Tuning a minibinder against NhaP2

The target sequence comes from the Pseudomonas K(+)/H(+) antiporter NhaP2: MFSQAPQRGLDLRFFGDFVLEGDAQLGAVSALYGLKLEGIDPDMPLSRFITQKVGGAPVVGDQVEWNNTIWTVAVMDGNKIGKVGVRFPEGSRPGPGLFL

The starting binder is a helical protein of 93 residues: SQLRLERFEFLSVLVGAMGDSEAHRFFKENPDEFMEALSGMEAEIQEAMRAQAVMRNPNSSGAERRAAMSRLLEFMELIKPVIEEQVRRIRQQ

Modelled complex:
């Protein structure tokens, strides 16, 4: 018996520690997560901001670095980014010598 | 009071981060209705505001920031049906 392969969504956690909606307002995301927003329209959706940073038609897996944070296109919604993966760097871990 | 204003501002930011621009607009335009709808969640709001403080603290470790982010996302899911119901009610006015 042959069964059809189901439509598979990507494991969204592959794209980052957290996944945000592309329609989230950039100013709100920045304020909530403690990110600096300099000279950028705070009402801009995250999807449009990431699209501008990519510099062309975005595809799943495209990454940009902004505010020492990695933003990855996780899901497309038609021609716009539907979901964005966010990876926070390890900024304040002790160096290896503290364990020797 | 100042505490109520701080809670309103925090909740407005949170709704803006949820990705529903209509809900965010309605929240800003109808502050008393939304604050009343959320009035039974004082302890949860306080815990979420503490998580935001961790995110905004430049001295927070990566592990602390990830835990705080998880709490914020959980709280967003908790309030989402309350926000959606209040939007629906305002539309019917």
């Amino acid at each position: 018996m042959f069964s059809q392969a189901p439509q598979r969504g990507l494991d969204l956690r592959f794209f980052g520690d957290f996944v945000l909606e592309g329609d989230a307002q950039l100013g709100a995301v920045s304020a909530l997560y403690g990110l600096k927003l300099e000279g950028i329209d705070p009402d801009m959706p995250l999807s449009r901001f990431i699209t501008q940073k990519v510099g062309g038609a975005p595809v799943v897996g495209d990454q940009v670095e902004w505010n020492n944070t990695i933003w990855t296109v996780a899901v497309m919604d038609g021609n716009k980014i539907g979901k964005v993966g966010v990876r926070f760097p390890e900024g304040s871990r002790p160096g290896p010598g503290l364990f020797l | 009071s100042q505490l109520r204003l701080e809670r309103f501002e925090f909740l407005s930011v949170l709704v803006g981060a949820m990705g529903d621009s209509e809900a965010h607009r309605f929240f800003k335009e109808n502050p008393d209705e939304f604050m009343e709808a959320l009035s039974g969640m004082e302890a949860e709001i306080q815990e979420a505001m503490r998580a935001q403080a961790v995110m905004r603290n430049p001295n927070s470790s990566g592990a602390e920031r990830r835990a705080a982010m998880s709490r914020l996302l959980e709280f967003m899911e908790l309030i989402k049906p309350v926000i959606e119901e209040q939007v629906r009610r305002i539309r019917q006015q």

The site centres on a short target helix, Ala28 to Tyr33, flanked by the target's strand residues Asp17 and Phe18 and loop residues Gln25 and Phe88. The binder's first and fourth helices rest against that helix, its second reaches target Gln25, and its fifth covers target Phe18.

Every structure and binding outcome here is computed rather than measured. Each candidate mutates the template, meaning the best design so far, and is compared with it. Residues belong to the binder unless marked as the target's.

Problem: Does G19R improve predicted binding, or is it a liability?

Solution: It's a liability. Like the glycine before it, the loop arginine only grazes target Asp23 and Ala24. The binder shifts, however, costing Gly16 its backbone hydrogen bond to target Gln25 and Val13 its packing against target Ala28 and Leu32.

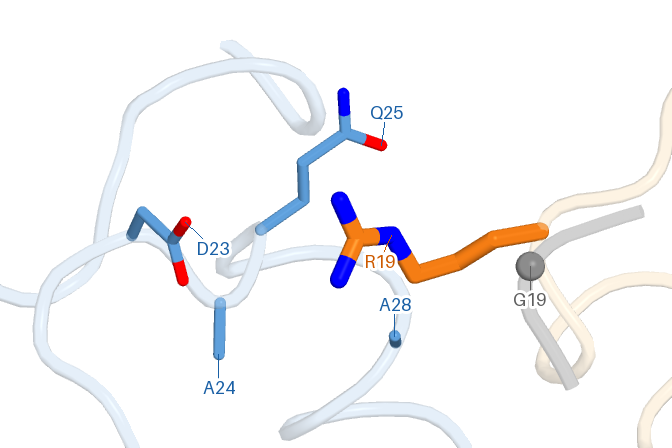
G19R near target Asp23, Ala24 and Gln25, with the old binder laid onto the new pose (old side chain gray, new orange, target blue). Throughout, dashed lines are the polar contacts of just the one model drawn; some don't hold up in repeat predictions, and the text doesn't count them.

Problem: Does the Q52W candidate retain less predicted affinity than the template?

Solution: No, it retains about the same, and the template stays. On the fourth helix, tryptophan does both of glutamine's jobs, hydrogen bonding to the backbone of target Ala31 and leaning on target Leu32.

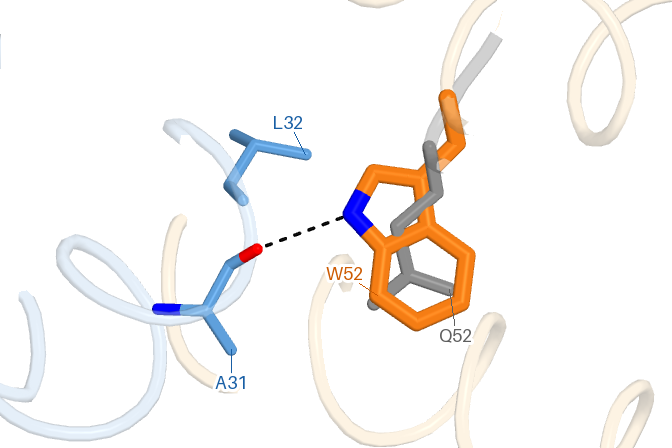
Q52W beside target Ala31 and Leu32.

Problem: How would binding shift if the binder took on R65E and M69L?

Solution: It is predicted to weaken greatly. In the template's fifth helix, Arg65 brushes target Tyr33 and Met69 nestles against target Phe18, Tyr33 and Phe88. The candidate cannot be placed reliably on the target, so its contacts are unknown, and neither mutation can be blamed alone.

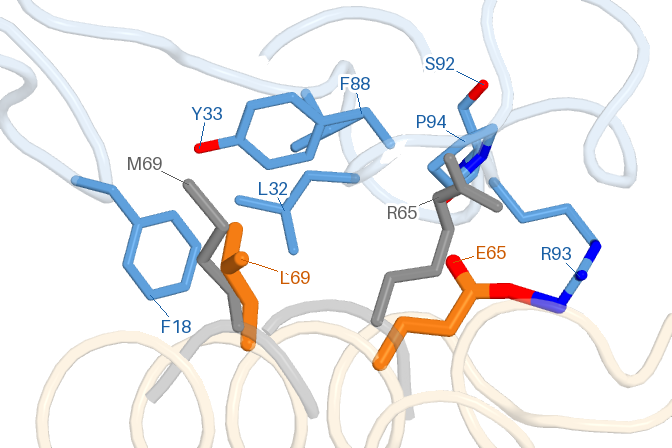
R65E and M69L with target Phe18, Tyr33 and Phe88.

Problem: After M69N, does the binder bind more or less avidly?

Solution: Far more avidly, the prediction says, and this becomes the template. Asparagine keeps methionine's contacts with target Phe18, Tyr33 and Phe88 and adds a hydrogen bond to that tyrosine. A compact amide plausibly suits an aromatic patch that also offers a polar hydroxyl.

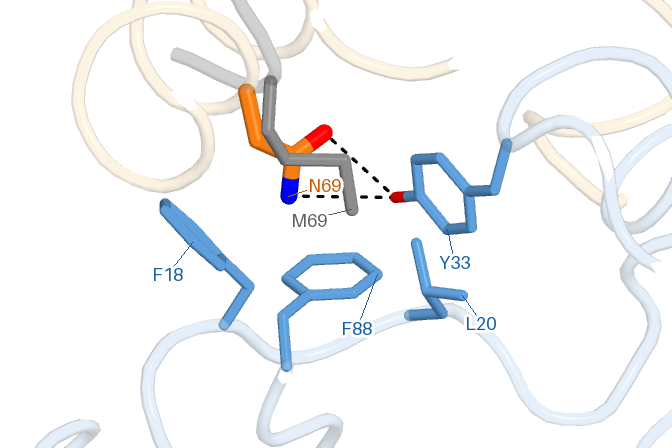
M69N with target Phe18, Tyr33 and Phe88.

Problem: True or false: the N59E candidate binds less tightly than the template.

Solution: False; predicted binding is roughly equal, and the mutation is not kept. Neither side chain at this loop position makes lasting contact with the target.

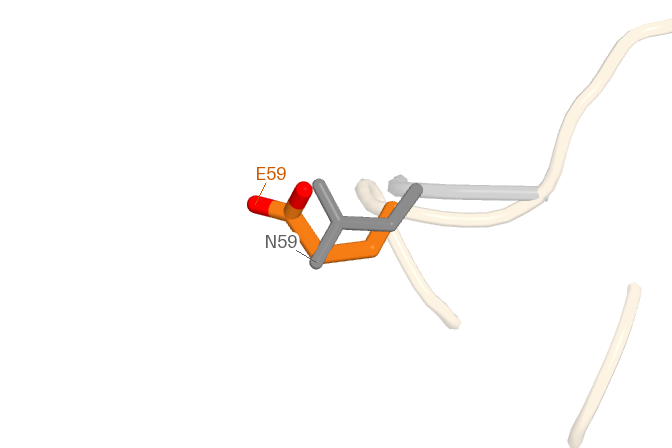
N59E, with no target residue close enough to draw.

Problem: Is G16S an improvement or a liability for predicted binding?

Solution: It's a large liability. Serine, on the first helix, still hydrogen bonds to target Gln25, but glycine's backbone-to-backbone bond is gone, as is the bond from His24. This close approach may leave no room for a side chain.

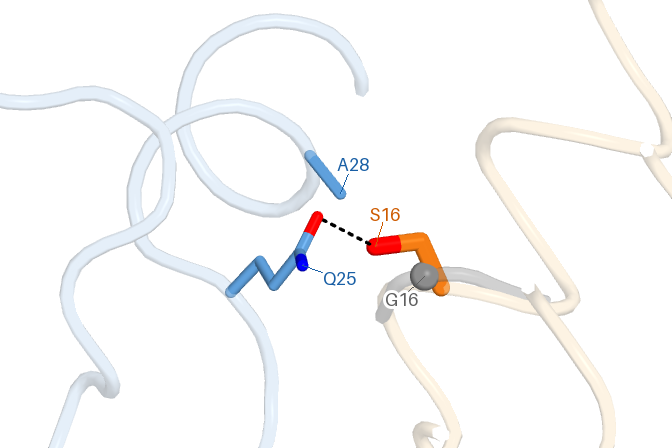
G16S beside target Gln25 and Ala28.

Problem: Does the candidate with L14Q and N69Q retain less predicted affinity than the template?

Solution: Yes, far less. Leu14 sits against target Leu32, which Gln14 hardly reaches. Gln69 keeps the hydrogen bond to target Tyr33 but loses target Phe88. Either mutation could be responsible, and that bond alone does not protect the design.

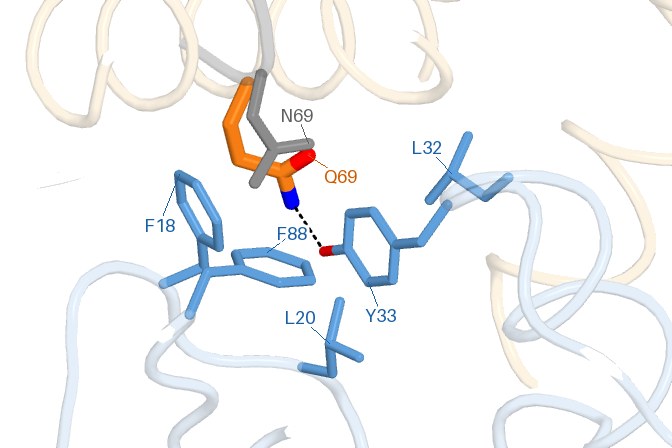
N69Q with target Phe18, Tyr33 and Phe88.

Problem: How would binding shift with N69T?

Solution: It is expected to weaken sharply. Threonine touches the same aromatic rings as asparagine but makes no hydrogen bond to target Tyr33, perhaps because its hydroxyl lacks the reach. Arg56 also loses contact with target Gly34.

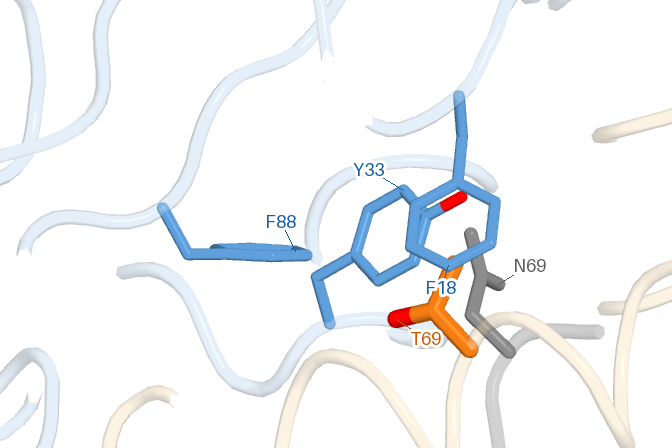
N69T with target Phe18, Tyr33 and Phe88.

Problem: After H24R and L73E, is binding more or less avid?

Solution: Less avid, as modelled. Arg24 preserves histidine's hydrogen bond to target Gln25, while Glu73 gives up leucine's packing against target Phe18. A carboxylate is probably a poor partner for that ring, though the two mutations' effects are not separated.

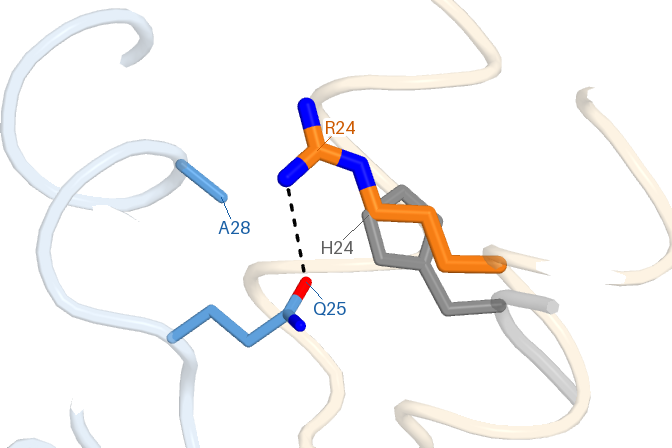
H24R beside target Gln25 and Ala28.

Problem: True or false: A63G loosens binding relative to the template.

Solution: False; computed binding is about level, so the template stands. Ala63, on the fifth helix, has no steady partner, and glycine only skims target Glu90. Arg66 gains a salt bridge to target Asp17 without evident benefit.

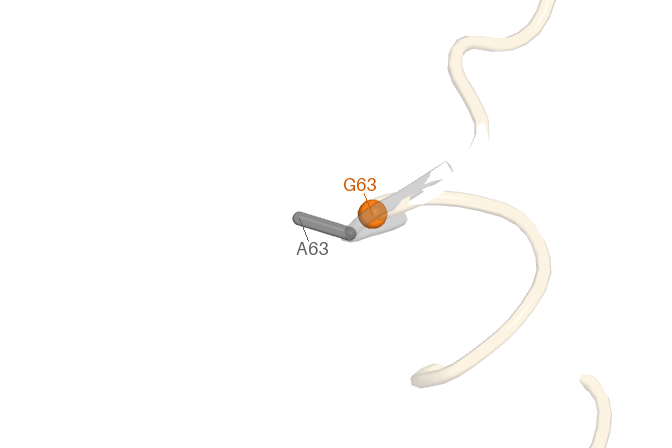
A63G, with no target residue near enough to show.

Problem: Do Q52N and L72M improve predicted binding, or are they a liability?

Solution: Together they're a liability. The shorter Asn52 stops packing against target Leu32, and its hydrogen bond moves along the target backbone from Ala31 to Leu32. Met72 keeps leucine's contact with target Leu32. That hints at position 52 without isolating it.

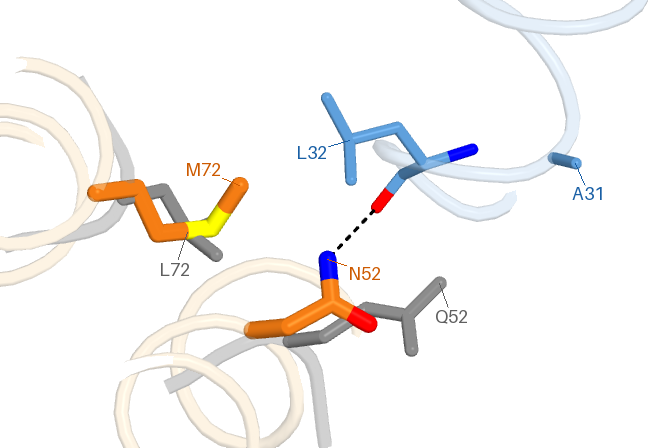
Q52N and L72M beside target Ala31 and Leu32.

Problem: Does the candidate with Q52R and N69M hold less predicted affinity than the template?

Solution: Yes, much less. Arg52 reproduces glutamine's contacts, whereas Met69 loses target Phe88 and the hydrogen bond to target Tyr33. Position 69 looks the likelier cause, though arginine may contribute.

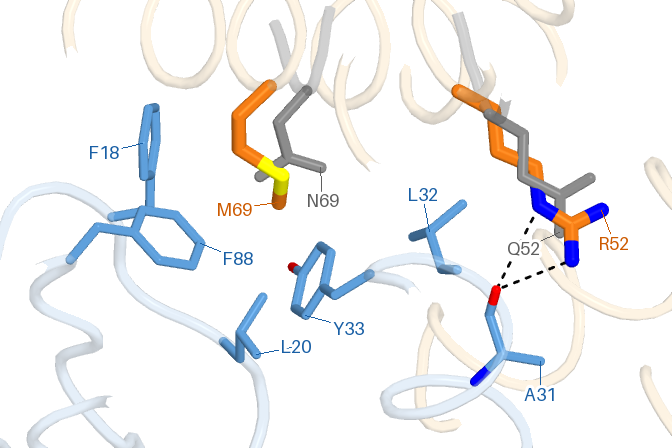
Q52R and N69M with target Phe18, Ala31, Leu32 and Tyr33.

Problem: How would binding shift if the binder took on G19V and H24K?

Solution: It is predicted to fall steeply. Val19 loses glycine's light touch on target Glu21, Asp23 and Ala24, and Lys24 lacks histidine's hydrogen bond to target Gln25. Gly16 loses its bond to the same glutamine, so the pair seems to undo this polar anchor.

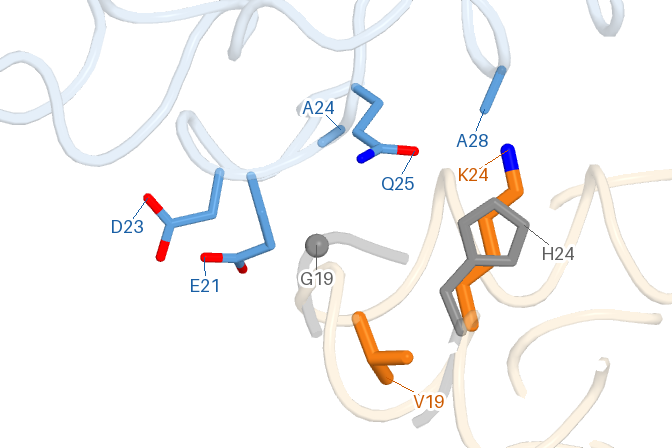
G19V and H24K near target Glu21, Asp23, Ala24 and Gln25.

Problem: After G16T, does the binder bind more or less avidly?

Solution: Less avidly, by prediction. Threonine presses against target Gln25 and Ala28, but the backbone bond to that glutamine disappears, along with the bond from His24. As with serine, a side chain here appears to cost more than it adds.

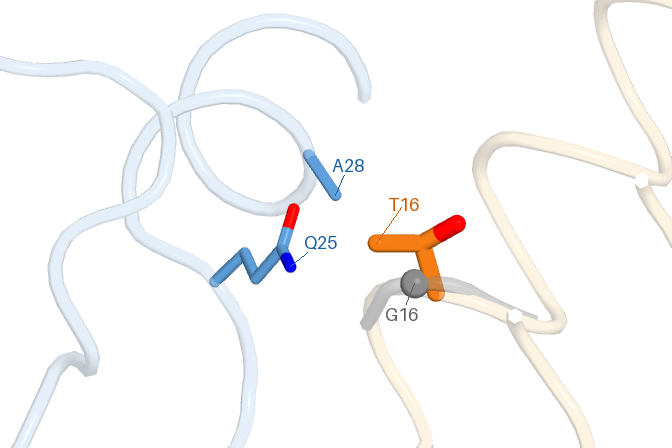
G16T beside target Gln25 and Ala28.

Problem: True or false: the G19A candidate binds less tightly than the template.

Solution: True, it is predicted to bind less tightly. Alanine turns glancing contacts with target Glu21, Asp23 and Ala24 into packing, so the contacts don't explain the loss. The loop may need glycine's backbone freedom, which would also fit the arginine and valine results.

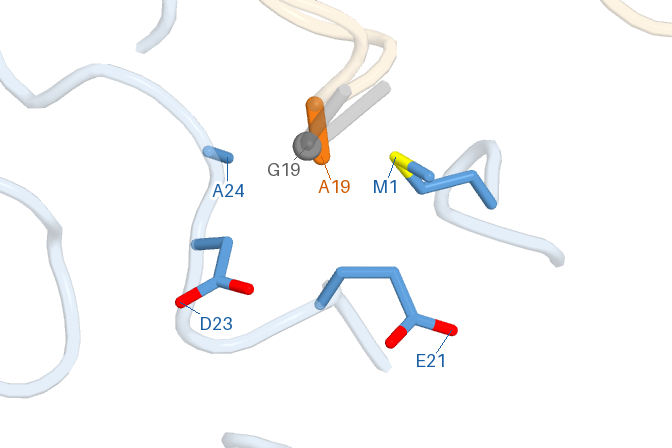
G19A near target Glu21, Asp23 and Ala24.

Problem: Does L73R help predicted binding, or is it a liability?

Solution: It's a liability. Leucine covers target Phe18, while arginine finds no stable partner. The binder moves, and Asn69 stops packing against target Tyr33 and Phe88. Alongside the glutamate result, this suggests position 73 should stay hydrophobic.

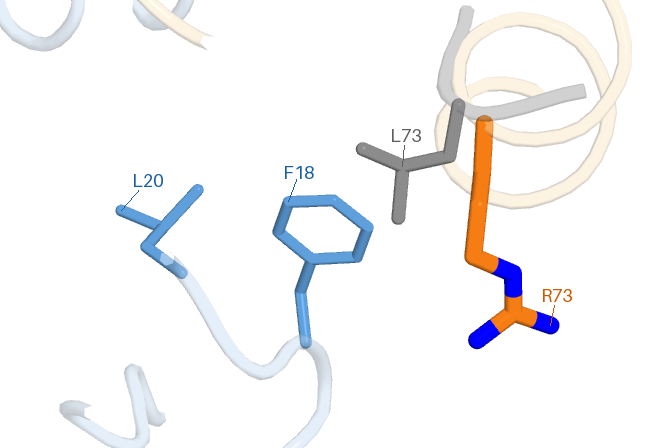
L73R near target Phe18 and Leu20.

Problem: Does the candidate with A17V and K80N retain less predicted affinity than the template?

Solution: No, it holds more, and both mutations enter the template. On the first helix, Ala17 only grazes the target, whereas valine settles against the hydrophobic target residues Ala28, Val29 and Leu32. Position 80 has no steady contact before or after, so valine is the likelier contributor, though it is not tested alone.

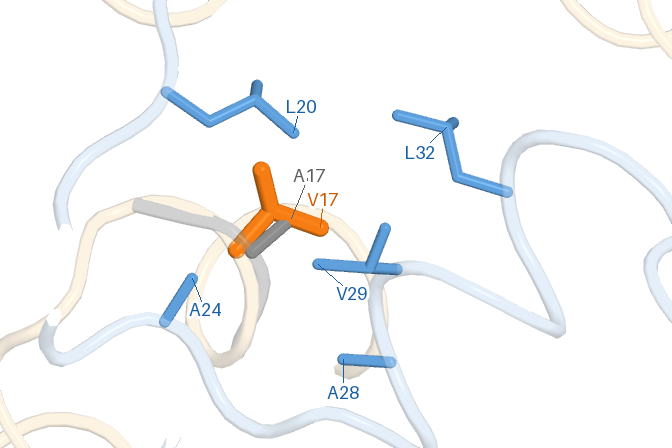
A17V beside target Ala28, Val29 and Leu32.

Problem: How would binding shift with V17M?

Solution: It is expected to weaken. Methionine keeps valine's partners and also reaches target Leu20 and Tyr33, so the contacts offer no clear explanation. A long, flexible side chain may be costlier to hold in place.

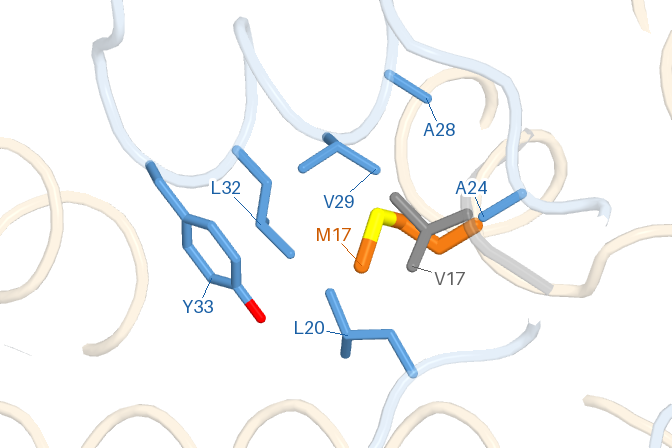
V17M with target Leu20, Ala28, Val29, Leu32 and Tyr33.

Problem: After N69M alone, is binding more or less avid?

Solution: Far less avid, as computed. Methionine lies against target Phe18 and Leu32 but loses both the packing and the hydrogen bond that asparagine makes with target Tyr33. This supports the idea that the amide's fit to the tyrosine matters.

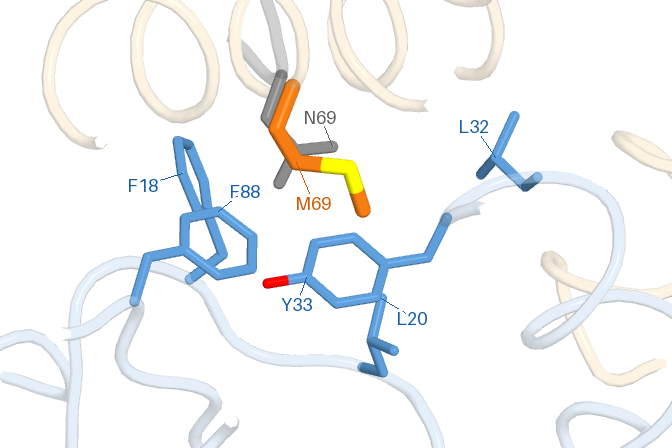
N69M with target Phe18, Leu32, Tyr33 and Phe88.

The best design overall carries A17V, M69N and K80N. Its interface is confidently modelled, and its predicted binding is far better than the starting binder's.

Its sequence is: SQLRLERFEFLSVLVGVMGDSEAHRFFKENPDEFMEALSGMEAEIQEAMRAQAVMRNPNSSGAERRAANSRLLEFMELINPVIEEQVRRIRQQ

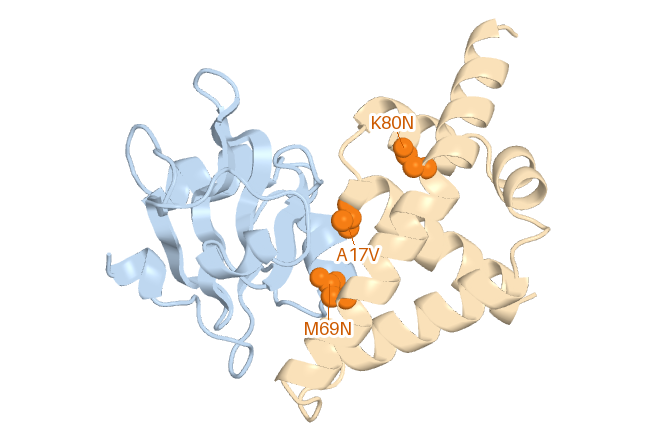
The final complex, with the target pale blue, the binder pale orange and the side chains from A17V, M69N and K80N as orange spheres.

So what does this target want? At its aromatic patch, the predictions favor asparagine at binder position 69, touching target Phe18 and hydrogen bonding to target Tyr33. Hydrophobic Leu73 and Met55 cover the surrounding rings, and Arg66 pairs with target Asp17.

Along the target helix, they favor nonpolar packing around target Leu32 from Val13, Leu14, Leu72 and a compact valine at position 17. Position 52 seems to need enough length to touch that leucine while bonding to the backbone of target Ala31, as glutamine and tryptophan do. At target Gln25, they favor hydrogen bonds from His24 and the Gly16 backbone.

The predictions argue against replacing Gly16 or Gly19, placing a charge at position 73, lengthening Val17 to methionine, or trading Asn69 for methionine or threonine.